# Minibinder changes against a Chitinophagaceae LVIVD repeat-containing protein

The target is an LVIVD repeat-containing protein from Chitinophagaceae.

Target sequence: MRYLLLFFTLAILSSCDKALVESTNSAISPNGTGGSLARFTLAGNYLYVVENTALKTYDVSTASNPVLKNTVEVGGSIETIYPYKNTLFIGSQSGMFIYTIGNPAAPKYLGAATHVRSCDPVVANDTAAFVTLRSGSACGSPADGVYFYSITDLLHPALVLTLNLGTPYGLGLQDSTLFVCRGINGLSVINVHNIHAPVTMQTITASDFRDVIPYNGLLICYVTDGIALYDISNIANIKFIKKVRNS

Starting binder sequence: GKEIEKRKYTYKDDDEDNIITLTLEKEDGEEKFSIDVQSPSEESAIVAYDIGKVLIAQLIVENL

Structure prediction before any mutation:
Amino acid sequence: MRYLLLFFTLAILSSCDKALVESTNSAISPNGTGGSLARFTLAGNYLYVVENTALKTYDVSTASNPVLKNTVEVGGSIETIYPYKNTLFIGSQSGMFIYTIGNPAAPKYLGAATHVRSCDPVVANDTAAFVTLRSGSACGSPADGVYFYSITDLLHPALVLTLNLGTPYGLGLQDSTLFVCRGINGLSVINVHNIHAPVTMQTITASDFRDVIPYNGLLICYVTDGIALYDISNIANIKFIKKVRNS
Amino acid sequence: GKEIEKRKYTYKDDDEDNIITLTLEKEDGEEKFSIDVQSPSEESAIVAYDIGKVLIAQLIVENL
């Protein structure tokens, strides 16, 4: 219990400038600074973007014609966003805000967990949450790794283990498969069905991986020189589809 | 097929006067993209670039 409080306290005391966590792109354009992929998420045909205190909802069913559908003031200094089923978890330095997206075009407030801070990349399911910590990030921890939490009580997350994967970046979760970006060390594919005994299934070393989004049997990978796509419909046989380079 | 194909998409974010220009091009079978953002502030540009990243990824997926 004292060790759990110490780890939680250290995470809370970390700097929470999320832009630094996800600023992996070198200077590309005068108006473009590296953004945090943890500040947006894709769920179905909708893009959810958090900035400062607002949650913006875009219909992106036609990517060439995105339509802003909704803007909601969430409050606080918003750092992260993660969808799970019909719920958005929005992390800030002051707590976690919870919204329903039962109507995906109009997120609706459900509640808050003000004693839980989430300013690092996080993915979750019904019972577990997985957080990457980097000492060089805006919310930087004195330790690097992937932190596994039991969240059967969402208001009292319990640290289960820390998996040392160097200095991880973003992550993705599909069912019981965790995808962890390790930069030039690749993309680790981990079975997390038992969060007390994770099993690394493989590490894909083809690129410098910074973030991932599982989407409709695909894994969308944001790599330093572009976007790489993998077919993850059969997790035992992940297949490269294509890479489109940033020009 | 055609040696050079170029598609350009321009989107303006209503709330912040951001202009996001997405370019997809295919030359001799090699595909490339770019995201250009014009914004009234640095904070808005970060958000607009993040929107651009998702939209460009969705455009790529739509053409699989």

Every structure and binding effect described here is a computational prediction, not a measurement.

1. The E62D mutation is predicted to compromise affinity for the target relative to the reference, meaning the best design so far, here the starting binder. The change shortens an acidic side chain on the binder's helix by one carbon. Neither version keeps a lasting contact with the target, so although the binder shifts position, the contacts do not explain the loss. E62 stays.

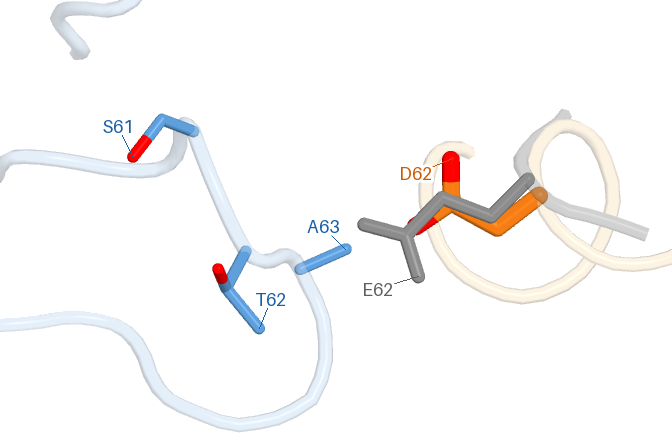
Binder change E62D with target S61, T62 and A63, showing the old side chain in gray, the new one in orange and the target's residues in blue. In every panel, a dashed line is a polar contact in that particular model; a bond that most other predictions lack is treated as absent in the text.

2. As long as F33T is included, the binder is expected to underperform the reference. F33, on the binder's third strand, lies against target G226, I227, V244, R245 and N246, while its backbone hydrogen-bonds to target R245 and S247. Threonine preserves those bonds but packs only against target V244, and the binder moves. Backbone pairing alone is apparently no substitute for a broad aromatic ring covering this patch. F33 stays.

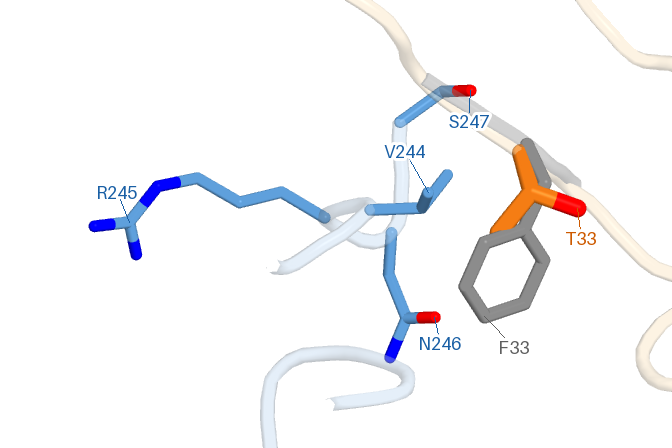
F33T with target V244, R245, N246 and S247, the old binder overlaid on the new pose.

3. In the I46L mutant, predicted recognition of the target is far poorer. I46, on the binder's helix, only grazes target G35 and R39, yet with leucine the binder cannot be placed reliably on the target. The two side chains are equal in size and differ in where they branch, and such faint contacts do not account for so large an effect. The change is dropped.

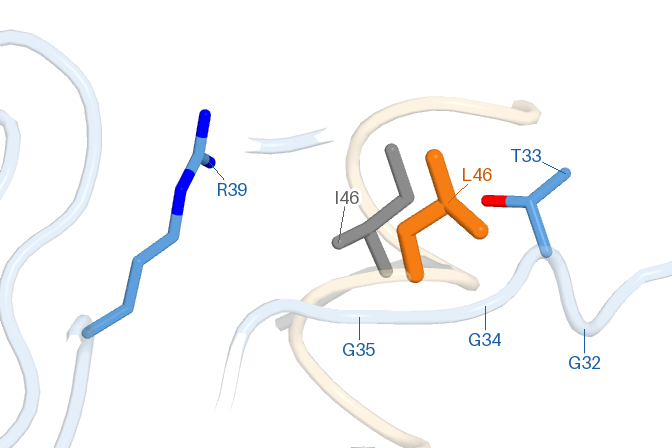
I46L with target G34, G35 and R39, the mutant overlaid on the reference pose.

4. The V54L mutation is predicted to boost affinity for the target. In the binder's helix, valine rests against target F40 and L42, whereas leucine keeps only the F40 contact. The binder also resettles, bringing its D13 near the like charge of target E51. The longer hydrophobic side chain may fit the target's F40 ring better, though the contacts show no obvious gain. This mutant becomes the reference.

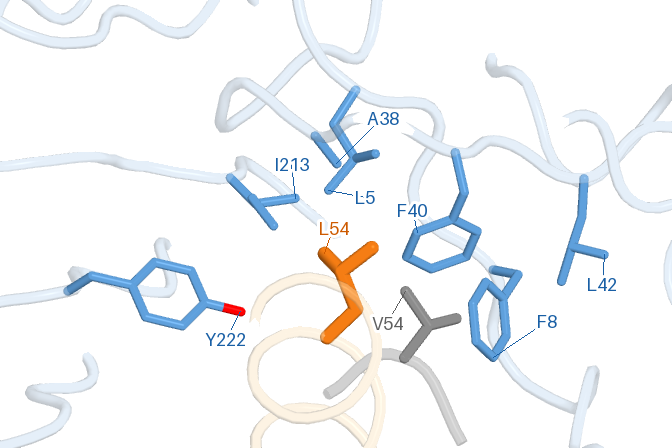
V54L with target A38, F40, L42 and Y222.

5. With T10Q included, the binder is expected to fall short of the reference. T10, on the binder's first strand, brushes target L13 and P66, and the longer glutamine just reaches target A11. As the binder shifts, its D13 escapes the like charge of target E51 but also loses a salt bridge to target K56. Any cost may therefore be indirect, since position 10 makes little contact either way. T10 stays.

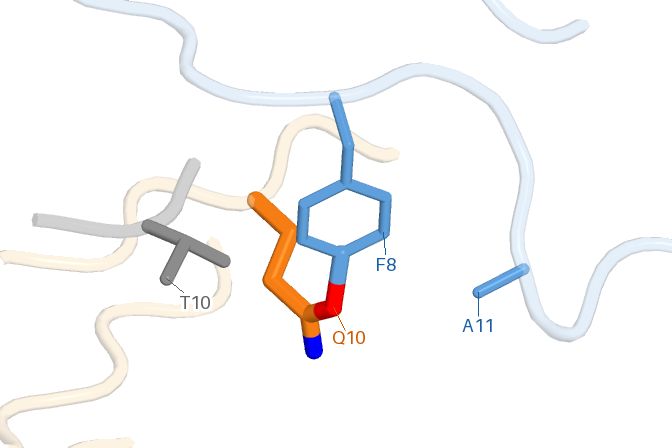
T10Q with target F8 and A11, the old binder overlaid on the new pose.

6. In the mutant carrying K32R and E43S, predicted recognition of the target is better. On the binder's third strand, K32 leans on target S247, while arginine skims target V244 through S247 in an altered pose. On the helix, E43 lightly touches target E51 and N52, and serine keeps a faint contact with E51. Removing a negative charge beside that target glutamate plausibly helps, but neither change is tested alone. Both are carried into the new reference.

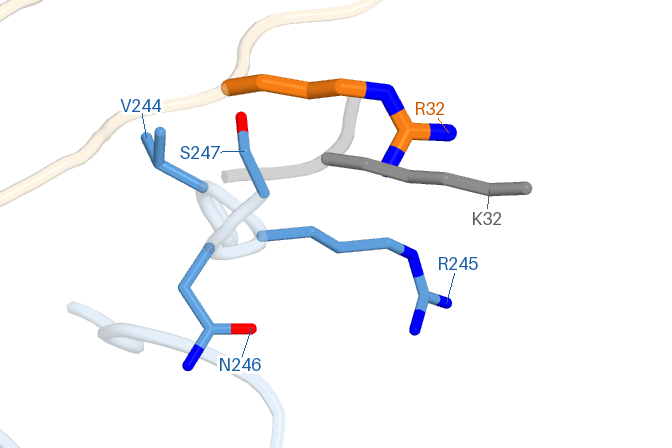
K32R with target V244, R245, N246 and S247.

7. Together, T10M and V61Y are predicted to compromise affinity. Binder position 10 merely trades a glancing contact with target F8 for another with target L10. V61, late in the binder's helix, nestles against target L218 and L229, but tyrosine retains only L218. The binder moves, and its E31 loses a backbone hydrogen bond to target R245. Tyrosine may be too bulky for this aliphatic patch, though methionine could share the blame. Neither change is kept.

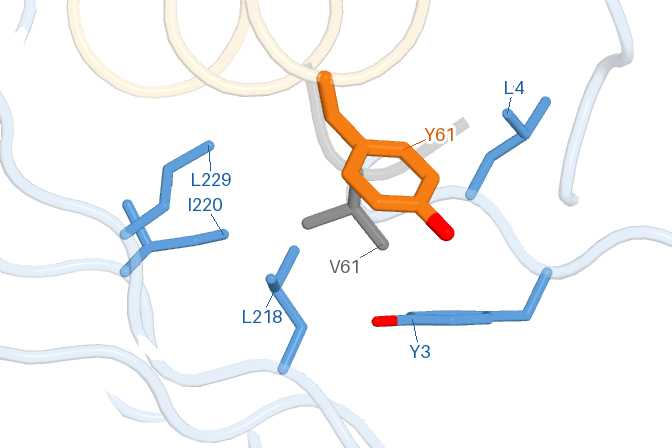
V61Y with target L218, I220 and L229.

8. As long as E31G and S43R are included, the binder is expected to trail the reference. E31, on the binder's third strand, forms a salt bridge with target K242 and lies against target V244. Glycine gives up both, keeping just the backbone hydrogen bond to target R245. In the shifted complex, the helix's new R43 forms a salt bridge with target E51. That gain may be too small to offset a missing side chain and a more flexible strand, but the effects cannot be separated. Both changes are dropped.

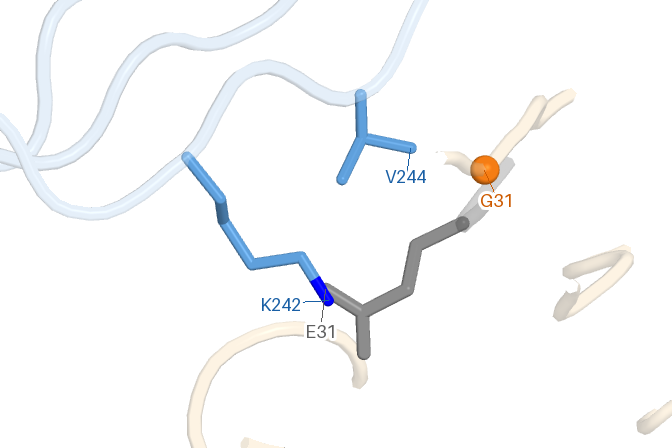
E31G with target K242 and V244.

9. In the mutant carrying D13W and P40E, predicted recognition is far poorer. In the current reference, neither the binder's first-strand D13 nor its loop residue P40 holds a steady target contact, and the mutant has no dependable binding position. Exposing a large aromatic group or removing a loop-stiffening proline could unsettle the binder itself, but the contacts offer no explanation. The reference stands.

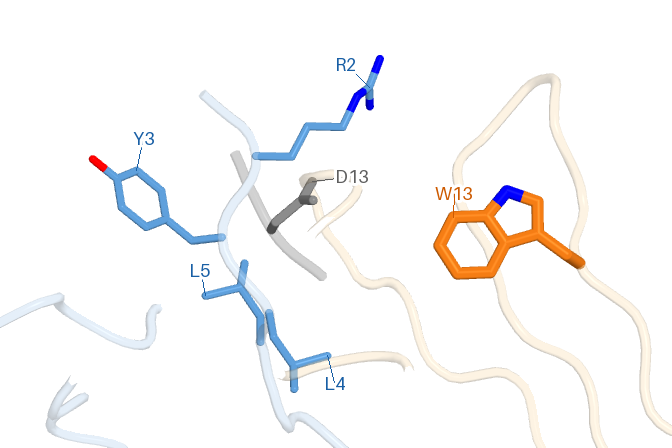
D13W with target R2, Y3, L4 and L5, the mutant overlaid on the reference pose.

10. The I4Y and T10V mutations together lower predicted affinity. Both lie on the binder's first strand, where position 4 has no persistent target contact before or after. T10 only grazes target F8, whereas valine settles against target L20, and the repositioned binder brings its V61 onto target I220. These added hydrophobic contacts look favorable and leave the decline unexplained. Neither change is kept.

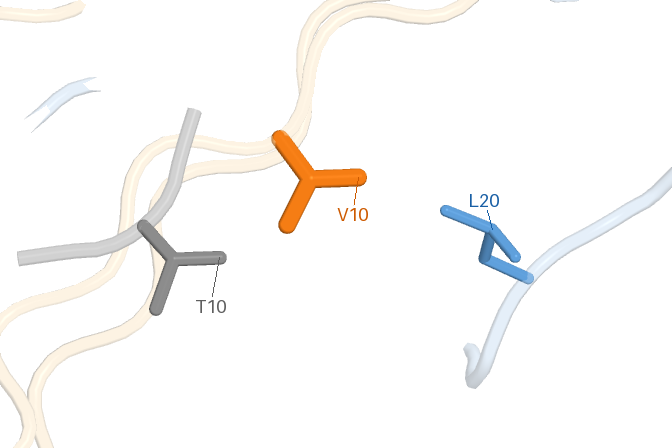
T10V with target L20, the old binder overlaid on the new pose.

11. With D13F and I51Y included, the binder is expected to fall far behind the reference. The binder's D13 has no steady partner, but I51 on its helix sits against the hydrophobic target residues L6, F8 and F40. The mutant cannot be positioned with confidence, so its contacts are unknown. A larger, hydroxyl-bearing ring may fit poorly at position 51, although D13F could also contribute. Both changes are dropped.

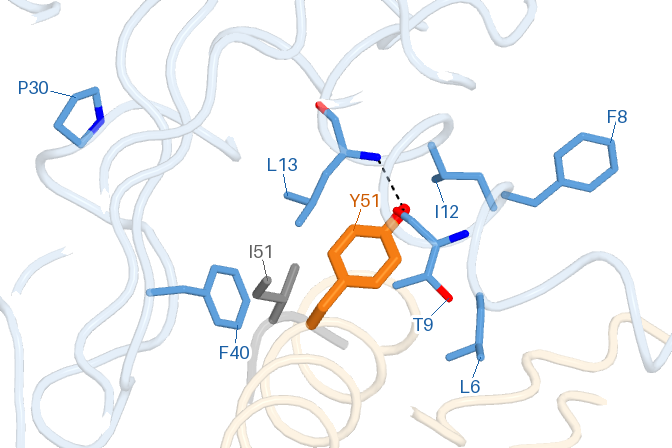
I51Y with target L6, F8 and F40.

12. In the mutant carrying E16D and D50A, predicted recognition is much poorer. Position 16, on the binder's second strand, makes no lasting contact in either form. D50, on the helix, lies against target F40 and hydrogen-bonds to the backbone of target R39. Alanine keeps the packing but cannot make that bond, and the binder shifts, with its Q58 now meeting target I28. The lost hydrogen bond is the likeliest cause, though D50A is not tested alone. The reference stands.

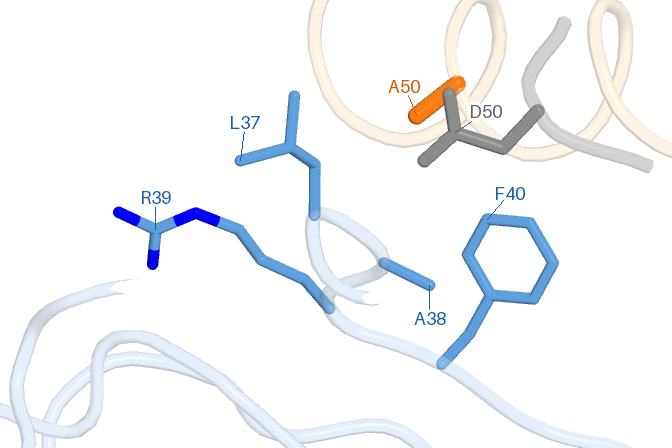
D50A with target L37, A38, R39 and F40.

13. The Y11F and D13L mutations together are predicted to boost affinity. On the binder's first strand, Y11 rests on target F7, whereas phenylalanine lies against target L20 and S64. Leucine replaces an unengaged aspartate and packs against target Y58 and P66. In the new pose, binder K12 forms a backbone hydrogen bond with target S64, and binder D14 both touches and hydrogen-bonds to target Y58, while binder A57 leaves target I220. The less polar pair seems to seat the strand along this surface, although the credit cannot be divided. Both changes enter the reference.

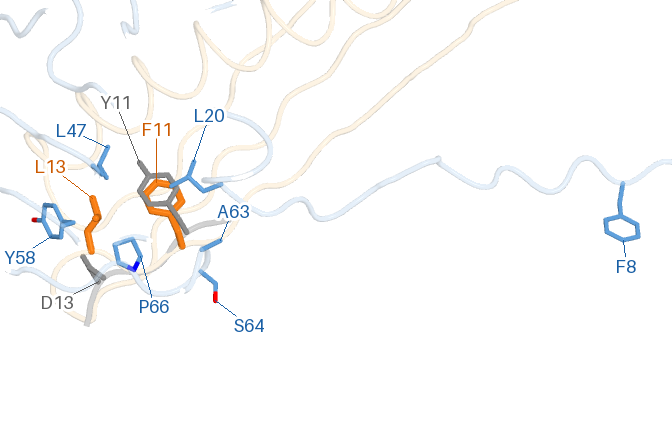
Y11F and D13L with target L20, Y58, S64 and P66.

14. As long as F11Y and K12I are included, the binder is expected to underperform the reference by a wide margin. Binder position 11 loses its packing against target L20 and S64, and position 12 loses its backbone bond to target S64. Binder L13 also leaves target Y58 and P66, and binder D14 loses a salt bridge to target K56. The shifted binder gains a hydrogen bond from its S44 to target E51 and packing between its V61 and target I220, apparently too little to compensate. The restored hydroxyl, the branched isoleucine or both may dislodge the first strand. Neither change is kept.

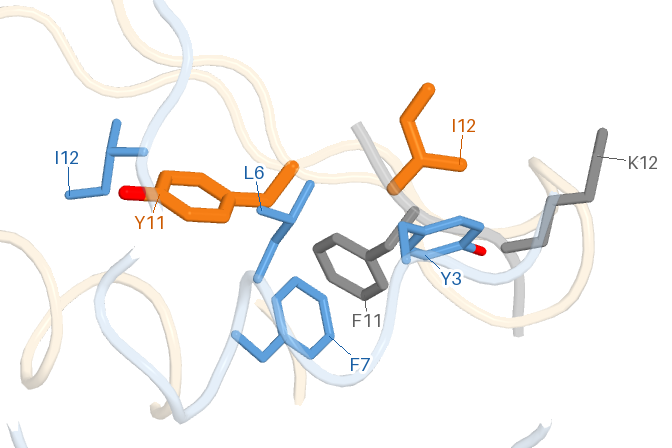
F11Y and K12I with target Y3, L6, F7 and I12, the old binder overlaid on the new pose.

15. In the mutant carrying F11V and I51F, predicted recognition is poorer. On the binder's helix, F51 keeps isoleucine's contact with target F40 and extends to target L47. On the first strand, however, V11 loses the ring's contacts with target L20 and S64, and binder K12 loses its backbone bond to target S64. Valine is probably too short to hold the strand there, though a cost from I51F cannot be excluded. Both changes are dropped.

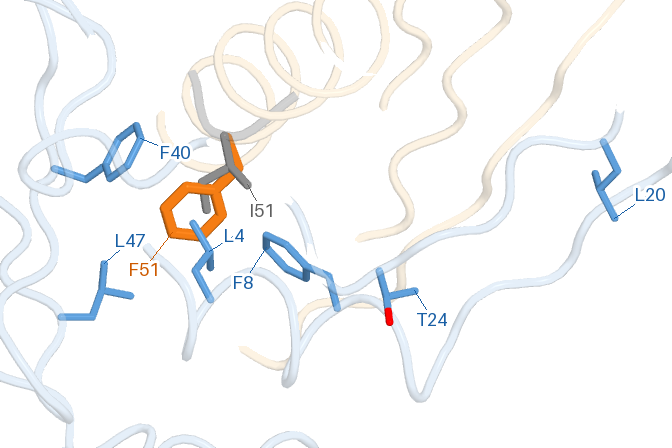
I51F with target L20, T24, F40 and L47.

16. Together, E31M and R32E are predicted to weaken affinity. On the binder's third strand, methionine lies against target K242 and V244 but cannot reproduce glutamate's salt bridge to that lysine. Binder E32 rests on target S247, where arginine only skims the surface. Binder G29 gains a backbone hydrogen bond to target K242, while binder K12 loses its bond to target S64. As with E31G, the missing charge pair is a plausible cause, but a second change again clouds the reading. The reference stands.

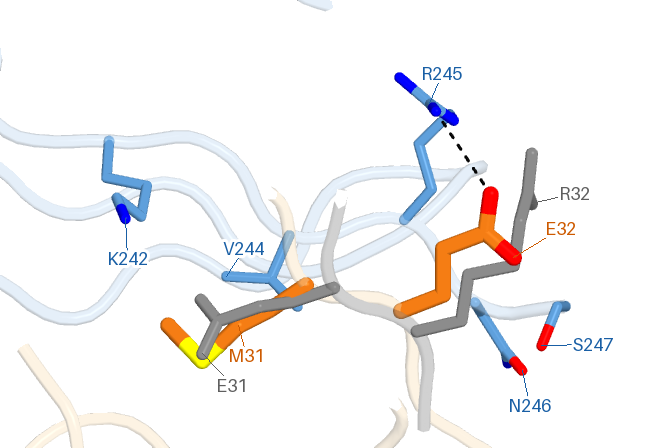
E31M and R32E with target K242, V244 and S247.

17. With S43I included, the binder is expected to track the reference closely. S43, on the binder's helix, touches and hydrogen-bonds to target E51 in the current reference. Isoleucine keeps the contact without the bond, and binder I4 gains a contact with target L13. The hydrogen bond seems either dispensable or balanced by the new packing. With no clear gain, S43 stays.

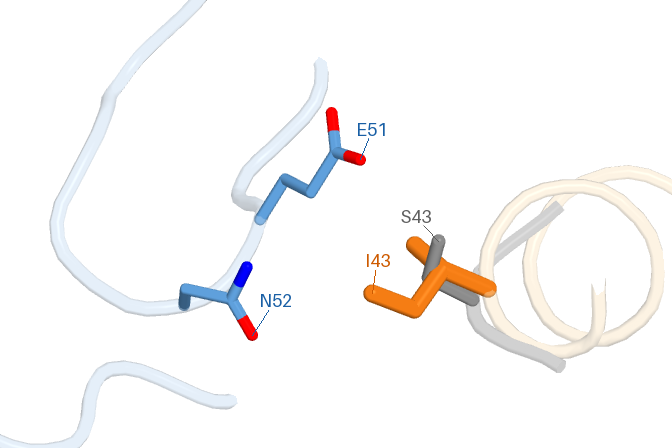
S43I with target E51 and N52.

The best design overall is mutant 13, which carries Y11F, D13L, K32R, E43S and V54L. It is predicted to bind far better than the starting binder, and its interface is modelled with confidence.

Final binder sequence: GKEIEKRKYTFKLDDEDNIITLTLEKEDGEERFSIDVQSPSESSAIVAYDIGKLLIAQLIVENL

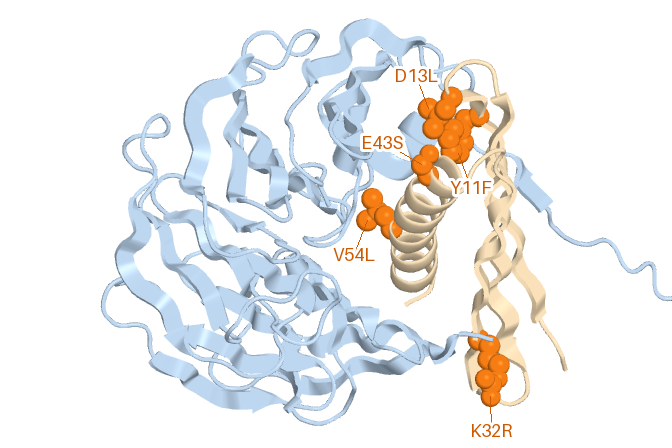
The whole final complex, with the target in pale blue, the binder in pale orange and the side chains that differ from the start as orange spheres.

The predictions favor a binder whose helix presents a mostly aliphatic face, supported by contacts from the first and third strands. On the helix, I51 and L54 cover target F40, while I60 and V61 meet the hydrophobic surface formed by target L218, I227, L229 and V244. Binder D50 adds a hydrogen-bond acceptor for the backbone of target R39, and position 46 strongly prefers isoleucine to leucine for reasons that remain unclear. Position 43, beside target E51, accepts uncharged serine or isoleucine about equally.

On the third strand, the predictions favor an aromatic ring at binder position 33, over target I227 and V244, and an acidic side chain at 31 to pair with target K242. On the first strand, they favor phenylalanine at 11 against target L20 and S64 together with leucine at 13 against target Y58 and P66, an arrangement in which binder K12 and D14 also form hydrogen bonds to the target.

The clearest changes to avoid are those that lower predicted binding on their own: I46L above all, then F33T, T10Q and E62D. Paired changes argue, less certainly, against removing the acid at binder position 31 or 50, placing aromatic rings at 13, 51 or 61, or disturbing F11 and K12. In these models, a new contact seldom makes up for the loss of an established one.